# Fitting a minibinder to a YdeI/OmpD-associated protein

How does a small helical protein hold on to a surface that mixes positive charge, oily side chains and exposed backbone? That is the problem posed by this site on the Bacteriocin-protection, YdeI or OmpD-Associated protein from Listeria fleischmannii. Arginines and lysines lie near aromatic rings and a methionine-bearing loop, and any polar group that a binder buries needs a partner to replace the water it loses.

The target sequence, which may be one domain of the protein, is: MGEFKTKNGTKKRRTGMNPYINESNLTREIYPLPDDIHVLLKNYDVLEAYKRRPDFQKNDYIGWIGRAKRKETREKRINQMLTELKEGNKYMNMDYTEK

The starting design, a minibinder of 66 residues, is: NQQQQLQNQIMALMQKMSDELYDKYRKMYIEILDAYDDSEQDEEAEENFEKMLRALIAEAKKALQQ

This is the structural model for those sequences.
Amino acid sequence: MGEFKTKNGTKKRRTGMNPYINESNLTREIYPLPDDIHVLLKNYDVLEAYKRRPDFQKNDYIGWIGRAKRKETREKRINQMLTELKEGNKYMNMDYTEK
Amino acid sequence: NQQQQLQNQIMALMQKMSDELYDKYRKMYIEILDAYDDSEQDEEAEENFEKMLRALIAEAKKALQQ
């Protein structure tokens, strides 16, 4: 899937930050999607689940993972995100129901 | 477990909030997660984590009343 289809017709849009977040929907800092996380979303078959999350959740996950001070904490946060996307019923360990 | 119950209760309260209030409490919640991750994660840190979650719940309930 790596393709990012522009919603503005034929004009190619380069977000540079996170291709799955509509920047107009958020008023706060949008974090770049790290390449390793992008690959993991694809490899774990959760990219579509990630796309379906609200834009604030997409951004929160990336910001949260990026704030980890230790490598072990970063890996734990990545794995938690992947698991929550796979199962679909959690957001940051809180109950979540997809609309 | 009790921590899971507190976390689920926070989401249930936040889902009743306006967009602005939801954003405020979401940020506070994530700060609590960050503080625990940065701690020693010993028994004292576990108790503090639960205390902070309960405080957030109490504040969220008050916010929803007015």
């Amino acid at each position: 899937m790596g393709e990012f289809k522009t919603k503005n017709g034929t004009k190619k849009r380069r977000t540079g930050m996170n291709p799955y977040i509509n920047e107009s929907n958020l008023t706060r800092e949008i974090y770049p999607l790290p390449d390793d996380i992008h690959v993991l979303l694809k490899n774990y078959d959760v990219l579509e689940a990630y796309k379906r999350r609200p834009d604030f959740q997409k951004n929160d996950y990336i910001g949260w993972i990026g704030r980890a001070k230790r490598k072990e904490t970063r890996e734990k946060r990545i794995n938690q995100m992947l698991t929550e996307l796979k199962e679909g019923n959690k957001y940051m360990n809180m109950d979540y129901t997809e609309k | 477990n009790q921590q899971q119950q507190l976390q689920n209760q926070i989401m249930a309260l936040m889902q009743k909030m306006s967009d602005e209030l939801y954003d405020k409490y979401r940020k506070m919640y994530i700060e609590i997660l960050d503080a625990y991750d940065d701690s020693e994660q010993d028994e004292e840190a576990e108790e503090n984590f639960e205390k902070m979650l309960r405080a957030l719940i109490a504040e969220a309930k008050k916010a929803l009343q007015q």

No experiment stands behind the structures or binding outcomes here; all are computed predictions. Each mutant is made from the baseline, the best design so far, and compared with it.

## Helix 1 and the acidic stretch of helix 2

Does Asn8Gln bring about stronger predicted binding than that of the starting design?

No, predicted binding weakens greatly, and the baseline stands. Asn8, on the binder's first helix, rests against target Asp95 and hydrogen-bonds to both its backbone and its side chain. With glutamine, the binder cannot be placed reliably on the target. The amide survives but sits a carbon farther out, which suggests that these bonds depend on an exact fit.

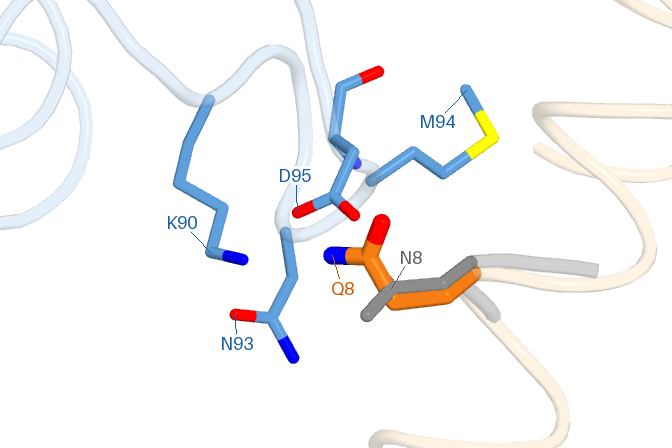
Asn8Gln is laid onto the earlier design's pose, with the old side chain gray, the new one orange, and target Lys90, Asn93, Met94 and Asp95 blue. Only one of the repeated predictions is pictured each time, with dashes for its possible hydrogen bonds; the text goes by what most predictions agree on, which may be fewer bonds.

Is modelled binding to the target worse or better with Gln5Arg?

Better, and this mutant becomes the baseline. Neither glutamine nor arginine at this helix 1 position keeps a steady contact with the target, so the contacts do not explain the gain.

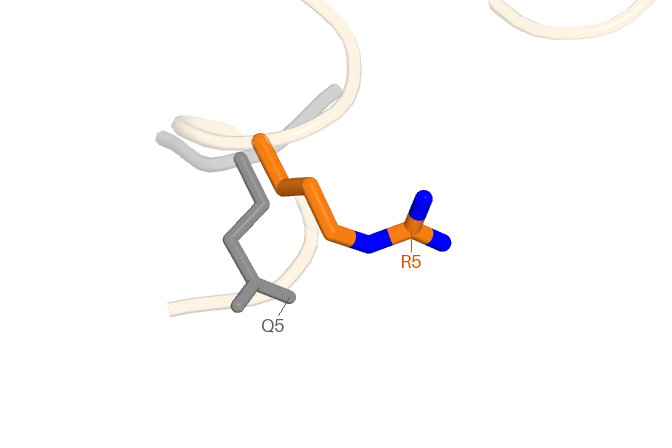
Gln5Arg is shown with no target residue near enough to draw.

Is predicted binding gained or reduced with Asp34Ser?

Reduced, and sharply, so Asp34 stays. From helix 2, this aspartate forms salt bridges with target Arg67 and Arg77, whereas the serine mutant has no convincing bound arrangement. Serine is shorter and uncharged, and it probably leaves those arginines without the countercharge that helps hold the helix in place.

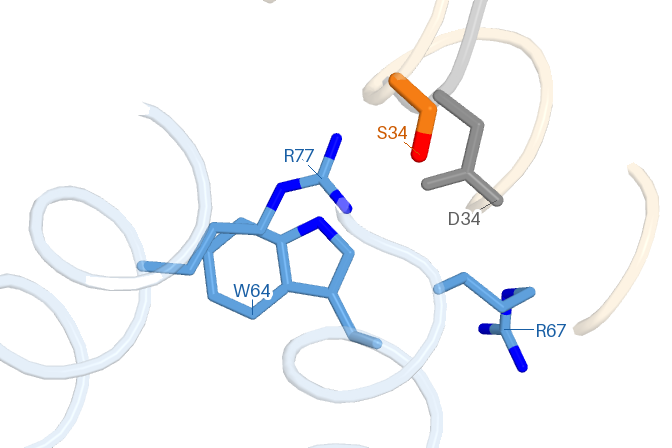
Asp34Ser appears beside target Trp64, Arg67 and Arg77.

Does Ile10Leu give stronger computed binding than the baseline has?

No, computed binding weakens, and isoleucine is kept. Binder Ile10 lies against target Met94, but leucine makes no lasting contact. Elsewhere, binder Asp23 settles against target Arg28, while binder Arg26 loses touch with target Phe56. Isoleucine and leucine are equal in size and similarly oily, so the likely difference is shape: branching nearer the backbone seems to suit Met94.

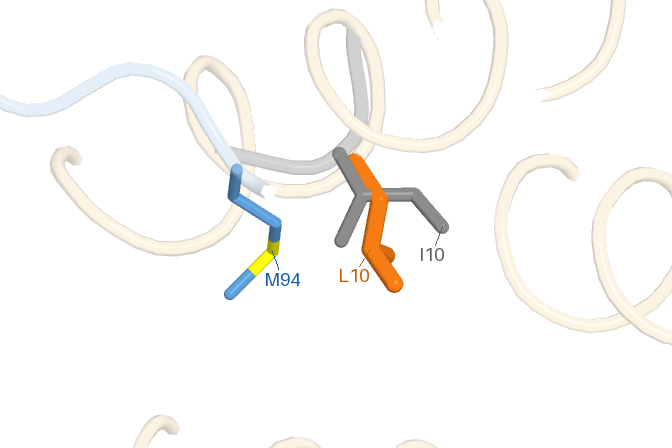
Ile10Leu is drawn with target Met94.

Is binding expected to be worse or better with Gln4Tyr?

Much worse, and the mutation is dropped. In the baseline, Gln4 hydrogen-bonds to the backbone and side chain of target Asn93. With tyrosine, the binder's position becomes uncertain. A bulky, rigid ring is plausibly a poor substitute for a flexible amide that can turn to meet the loop's backbone.

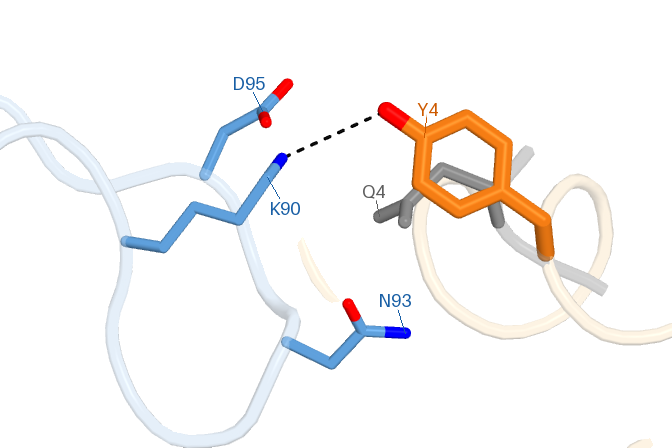
Gln4Tyr is shown near target Lys90, Asn93 and Asp95.

Is modelled binding gained or reduced with Asn8Met?

Greatly reduced, so the baseline is unchanged. The methionine side chain cannot reproduce the hydrogen bonds from binder Asn8 to target Asp95, and no dependable complex emerges. Methionine generally suits a helix, but that apparently counts for little where a short polar group fits the target.

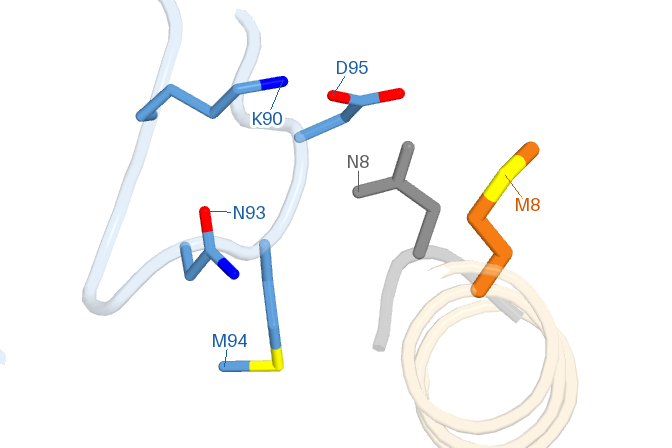
Asn8Met is drawn with target Lys90, Asn93, Met94 and Asp95.

Does Gln7Met strengthen predicted binding beyond that of the baseline?

No, predicted binding is far weaker, and Gln7 remains. The binder's glutamine both leans on target Asn93 and hydrogen-bonds to it; methionine still touches it but makes no such bond. Binder Gln4 also loses its bond to the Asn93 side chain, and binder Asp37 parts from target Thr73. The likely lesson is that covering Asn93 is not enough without a polar partner at position 7.

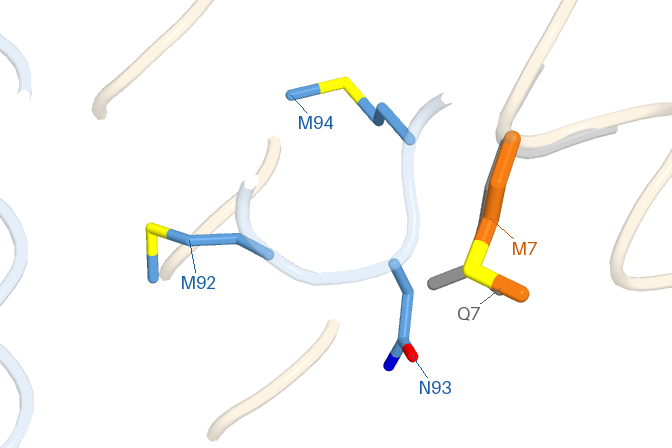
Gln7Met appears alongside target Met92, Asn93 and Met94.

Is computed binding worse or better with Asn8Asp?

Far worse, so asparagine again stays. Aspartate has almost the same shape, yet this mutant finds no trustworthy placement. It exchanges the amide's hydrogen-bond donor for a negative charge next to target Asp95, which probably repels it. Taken with the glutamine and methionine mutants, this suggests that binder position 8 needs both the length and the neutral amide of asparagine.

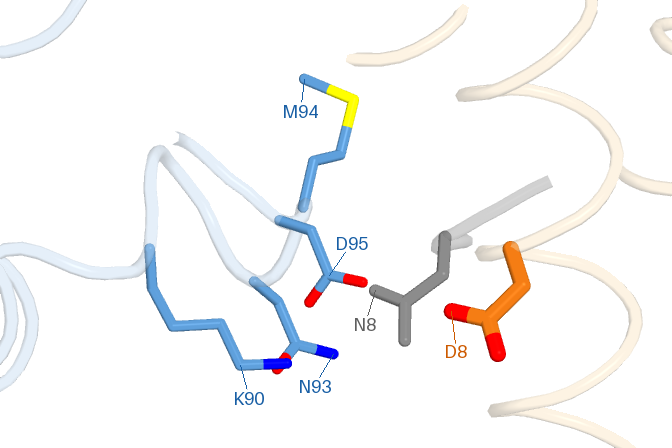
Asn8Asp is shown with target Lys90, Asn93, Met94 and Asp95.

## The middle of helix 2, and helix 3 beyond the interface

Is predicted binding gained or reduced with Lys27His?

Gained, by a wide margin, and the mutation joins Gln5Arg in the baseline. Binder Lys27 has no steady partner, whereas histidine lies against target Arg28 and hydrogen-bonds to it. Its mostly neutral ring can accept a hydrogen bond and offer a flat face to arginine, which plausibly suits this spot better than another positive charge. The gain comes even though binder Gln4 loses its bond to the side chain of target Asn93, so that bond appears dispensable.

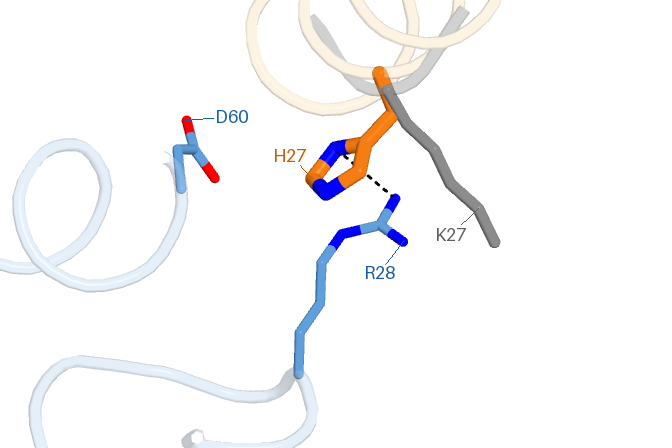
Lys27His is drawn beside target Arg28 and Asp60.

Does Ala60Met bring about stronger modelled binding than that of the baseline?

Yes, stronger binding is predicted, and the mutation is carried forward. Binder position 60 lies on helix 3, where neither alanine nor methionine consistently touches the target. A larger side chain might improve packing within the binder, but the interface contacts offer no explanation.

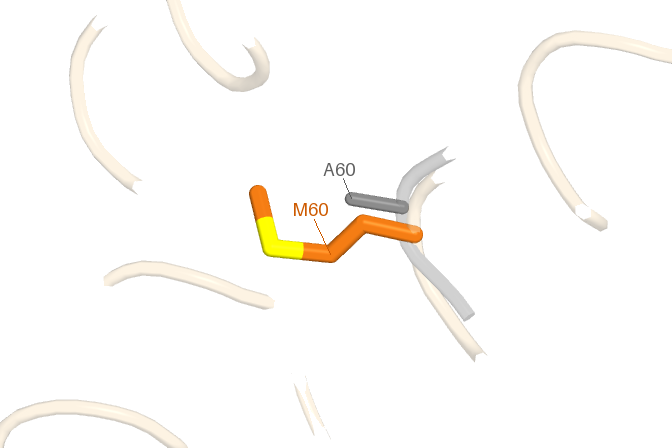
Ala60Met is shown without target residues, as none lies close enough.

## Helix 2 along the target's helices and loops

Is predicted binding worse or better with His27Gln?

Much worse, and histidine is retained. The hydrogen bond and close packing between binder His27 and target Arg28 give way to a glancing touch. Glutamine is neutral and can also accept hydrogen bonds, so those properties alone seem insufficient, and the ring's shape probably matters.

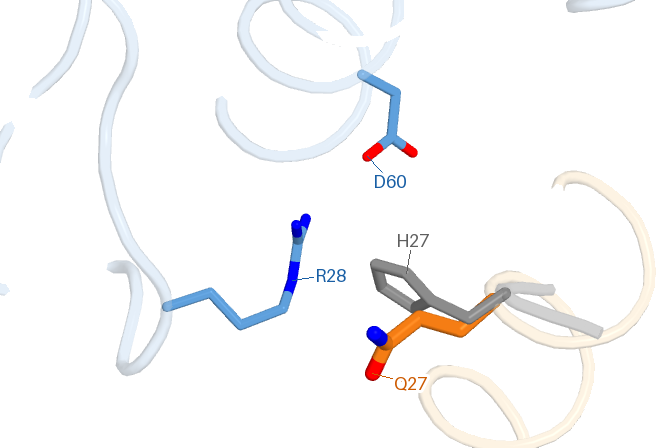
His27Gln appears with target Arg28 and Asp60.

Is computed binding gained or reduced with Asp37Leu?

Heavily reduced, so Asp37 stays. In the baseline it nestles against target Thr73 and Arg77 and forms salt bridges with target Lys76 and Arg77. Leucine contacts target Trp64 instead. Its neighbors change partners too: binder Asp34 gains a hydrogen bond to Trp64, and binder Asp38 leaves target Lys69 to pair with Arg77. These new contacts apparently cannot repay the removal of a negative charge from such a basic patch.

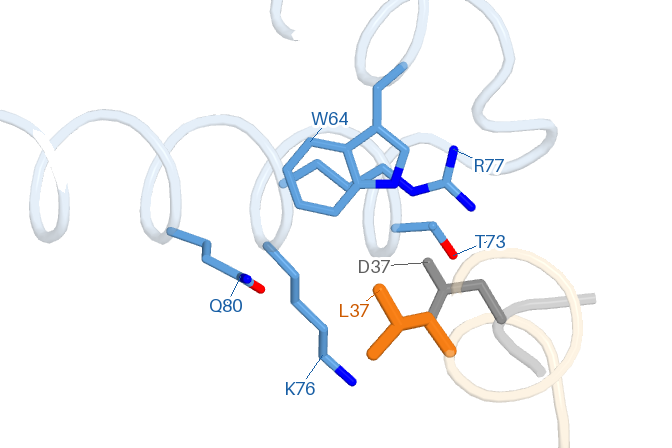
Asp37Leu is shown among target Trp64, Thr73, Lys76, Arg77 and Gln80.

Does Leu33Tyr lead to stronger predicted binding than the baseline's?

No, predicted binding weakens, and leucine is kept. Binder Leu33 rests on target Met92. Tyrosine keeps that contact, reaches target Trp64 and Asn93, and hydrogen-bonds to target Gln80. Nearby, binder Asp34 comes against Trp64, and the backbones of binder Asp34 and Asp37 gain hydrogen bonds to target Arg77 and Lys76, respectively.

However, binder Asp37 loses contact with target Thr73, and binder Asp38 loses its salt bridge to target Lys69. The larger ring may shift the acidic stretch out of its preferred position, so that a busier interface is still a poorer fit.

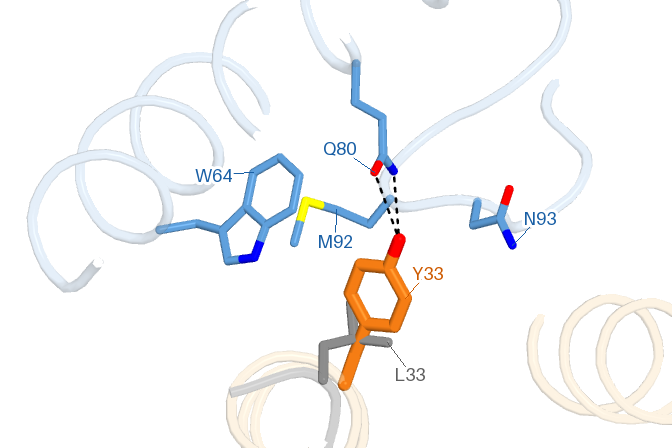
Leu33Tyr is drawn with target Trp64, Gln80, Met92 and Asn93.

Is modelled binding worse or better with His27Lys?

Far worse, so the baseline holds. Restoring the original lysine replaces histidine's hydrogen bond and packing with only a faint brush against target Arg28, and binder Met11 loses contact with target Tyr91. Histidine's advantage thus persists with Met60 in the binder, consistent with a flexible, positive chain being a poor partner for arginine.

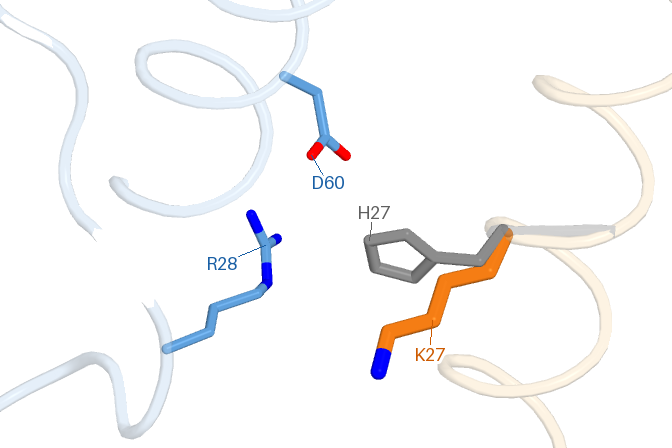
His27Lys is shown next to target Arg28 and Asp60.

Is predicted binding gained or reduced with Tyr29Met?

Reduced by a great deal, and Tyr29 remains. This binder tyrosine hydrogen-bonds to the backbone of target Met92 while lying against target Met94. With methionine, the complex has no well-defined arrangement. Methionine offers oily surface but lacks both ring and hydroxyl, and either loss could be responsible.

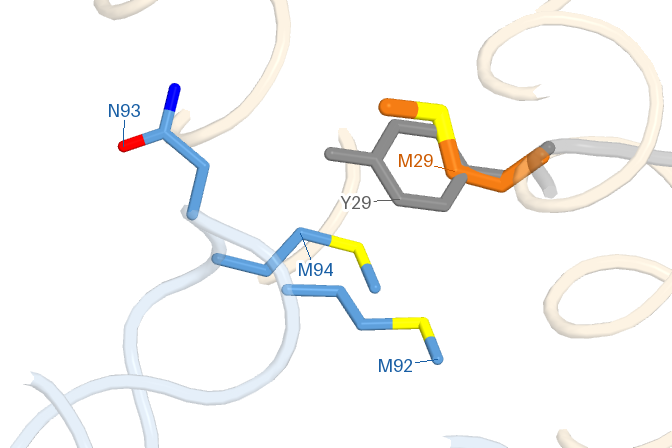
Tyr29Met appears beside target Met92, Asn93 and Met94.

Does His27Asn produce stronger computed binding than that of the baseline?

No, computed binding weakens severely, and His27 stays. Asparagine only grazes target Arg28, where histidine packs and hydrogen-bonds. Binder Asp23 also loses its salt bridge to Arg28, and binder Met11 and Arg26 come away from target Tyr91, although Arg26 gains packing against target Asp60. Asparagine can mimic some of histidine's hydrogen bonding, so this result again points to the value of the whole ring.

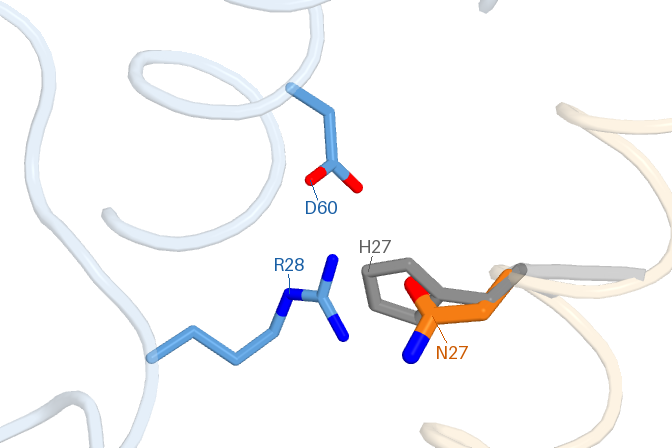
His27Asn is drawn with target Arg28 and Asp60.

## The whole interface

The best design carries Gln5Arg/Lys27His/Ala60Met. It is predicted to bind far better than the starting design, and its interface is modelled with confidence.

Its sequence is: NQQQRLQNQIMALMQKMSDELYDKYRHMYIEILDAYDDSEQDEEAEENFEKMLRALIAEMKKALQQ

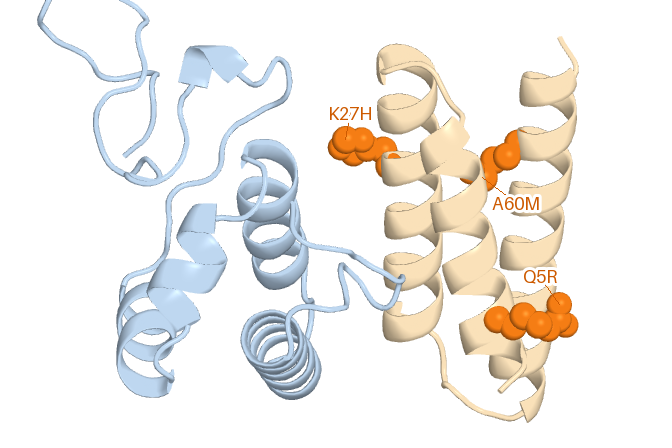
The final complex shows the target in pale blue and the binder in pale orange, with the Gln5Arg/Lys27His/Ala60Met side chains as orange spheres.

What does this target want from a binder?

Along the target loop from Tyr91 to Asp95, the predictions favor well-fitted amides: binder Gln4 and Gln7 facing Asn93, and binder Asn8 facing Asp95. Beside them, binder Ile10 and Tyr29 cover target Met94, with the tyrosine also bonding to the loop's backbone. Binder Met11 and Met14 share this hydrophobic patch, though no mutant tests them.

Against the target's basic residues, the predictions favor aspartates at binder positions 34 and 37, which between them pair with Arg67, Lys76 and Arg77, and histidine at position 27 to meet Arg28. The untested salt bridges from binder Asp23, Arg26 and Asp38 to target Arg28, Asp60 and Lys69, respectively, complete this face. Binder Arg5 and Met60 are favored too, for reasons the contacts do not reveal.

The predictions argue against lengthening or charging the binder's Asn8, trading its interface amides for oily or aromatic groups, and neutralizing Asp34 or Asp37. They also disfavor leucine at position 10, lysine or an amide at 27, methionine at 29, and tyrosine in place of the smaller Leu33, even though that ring reaches more of the target.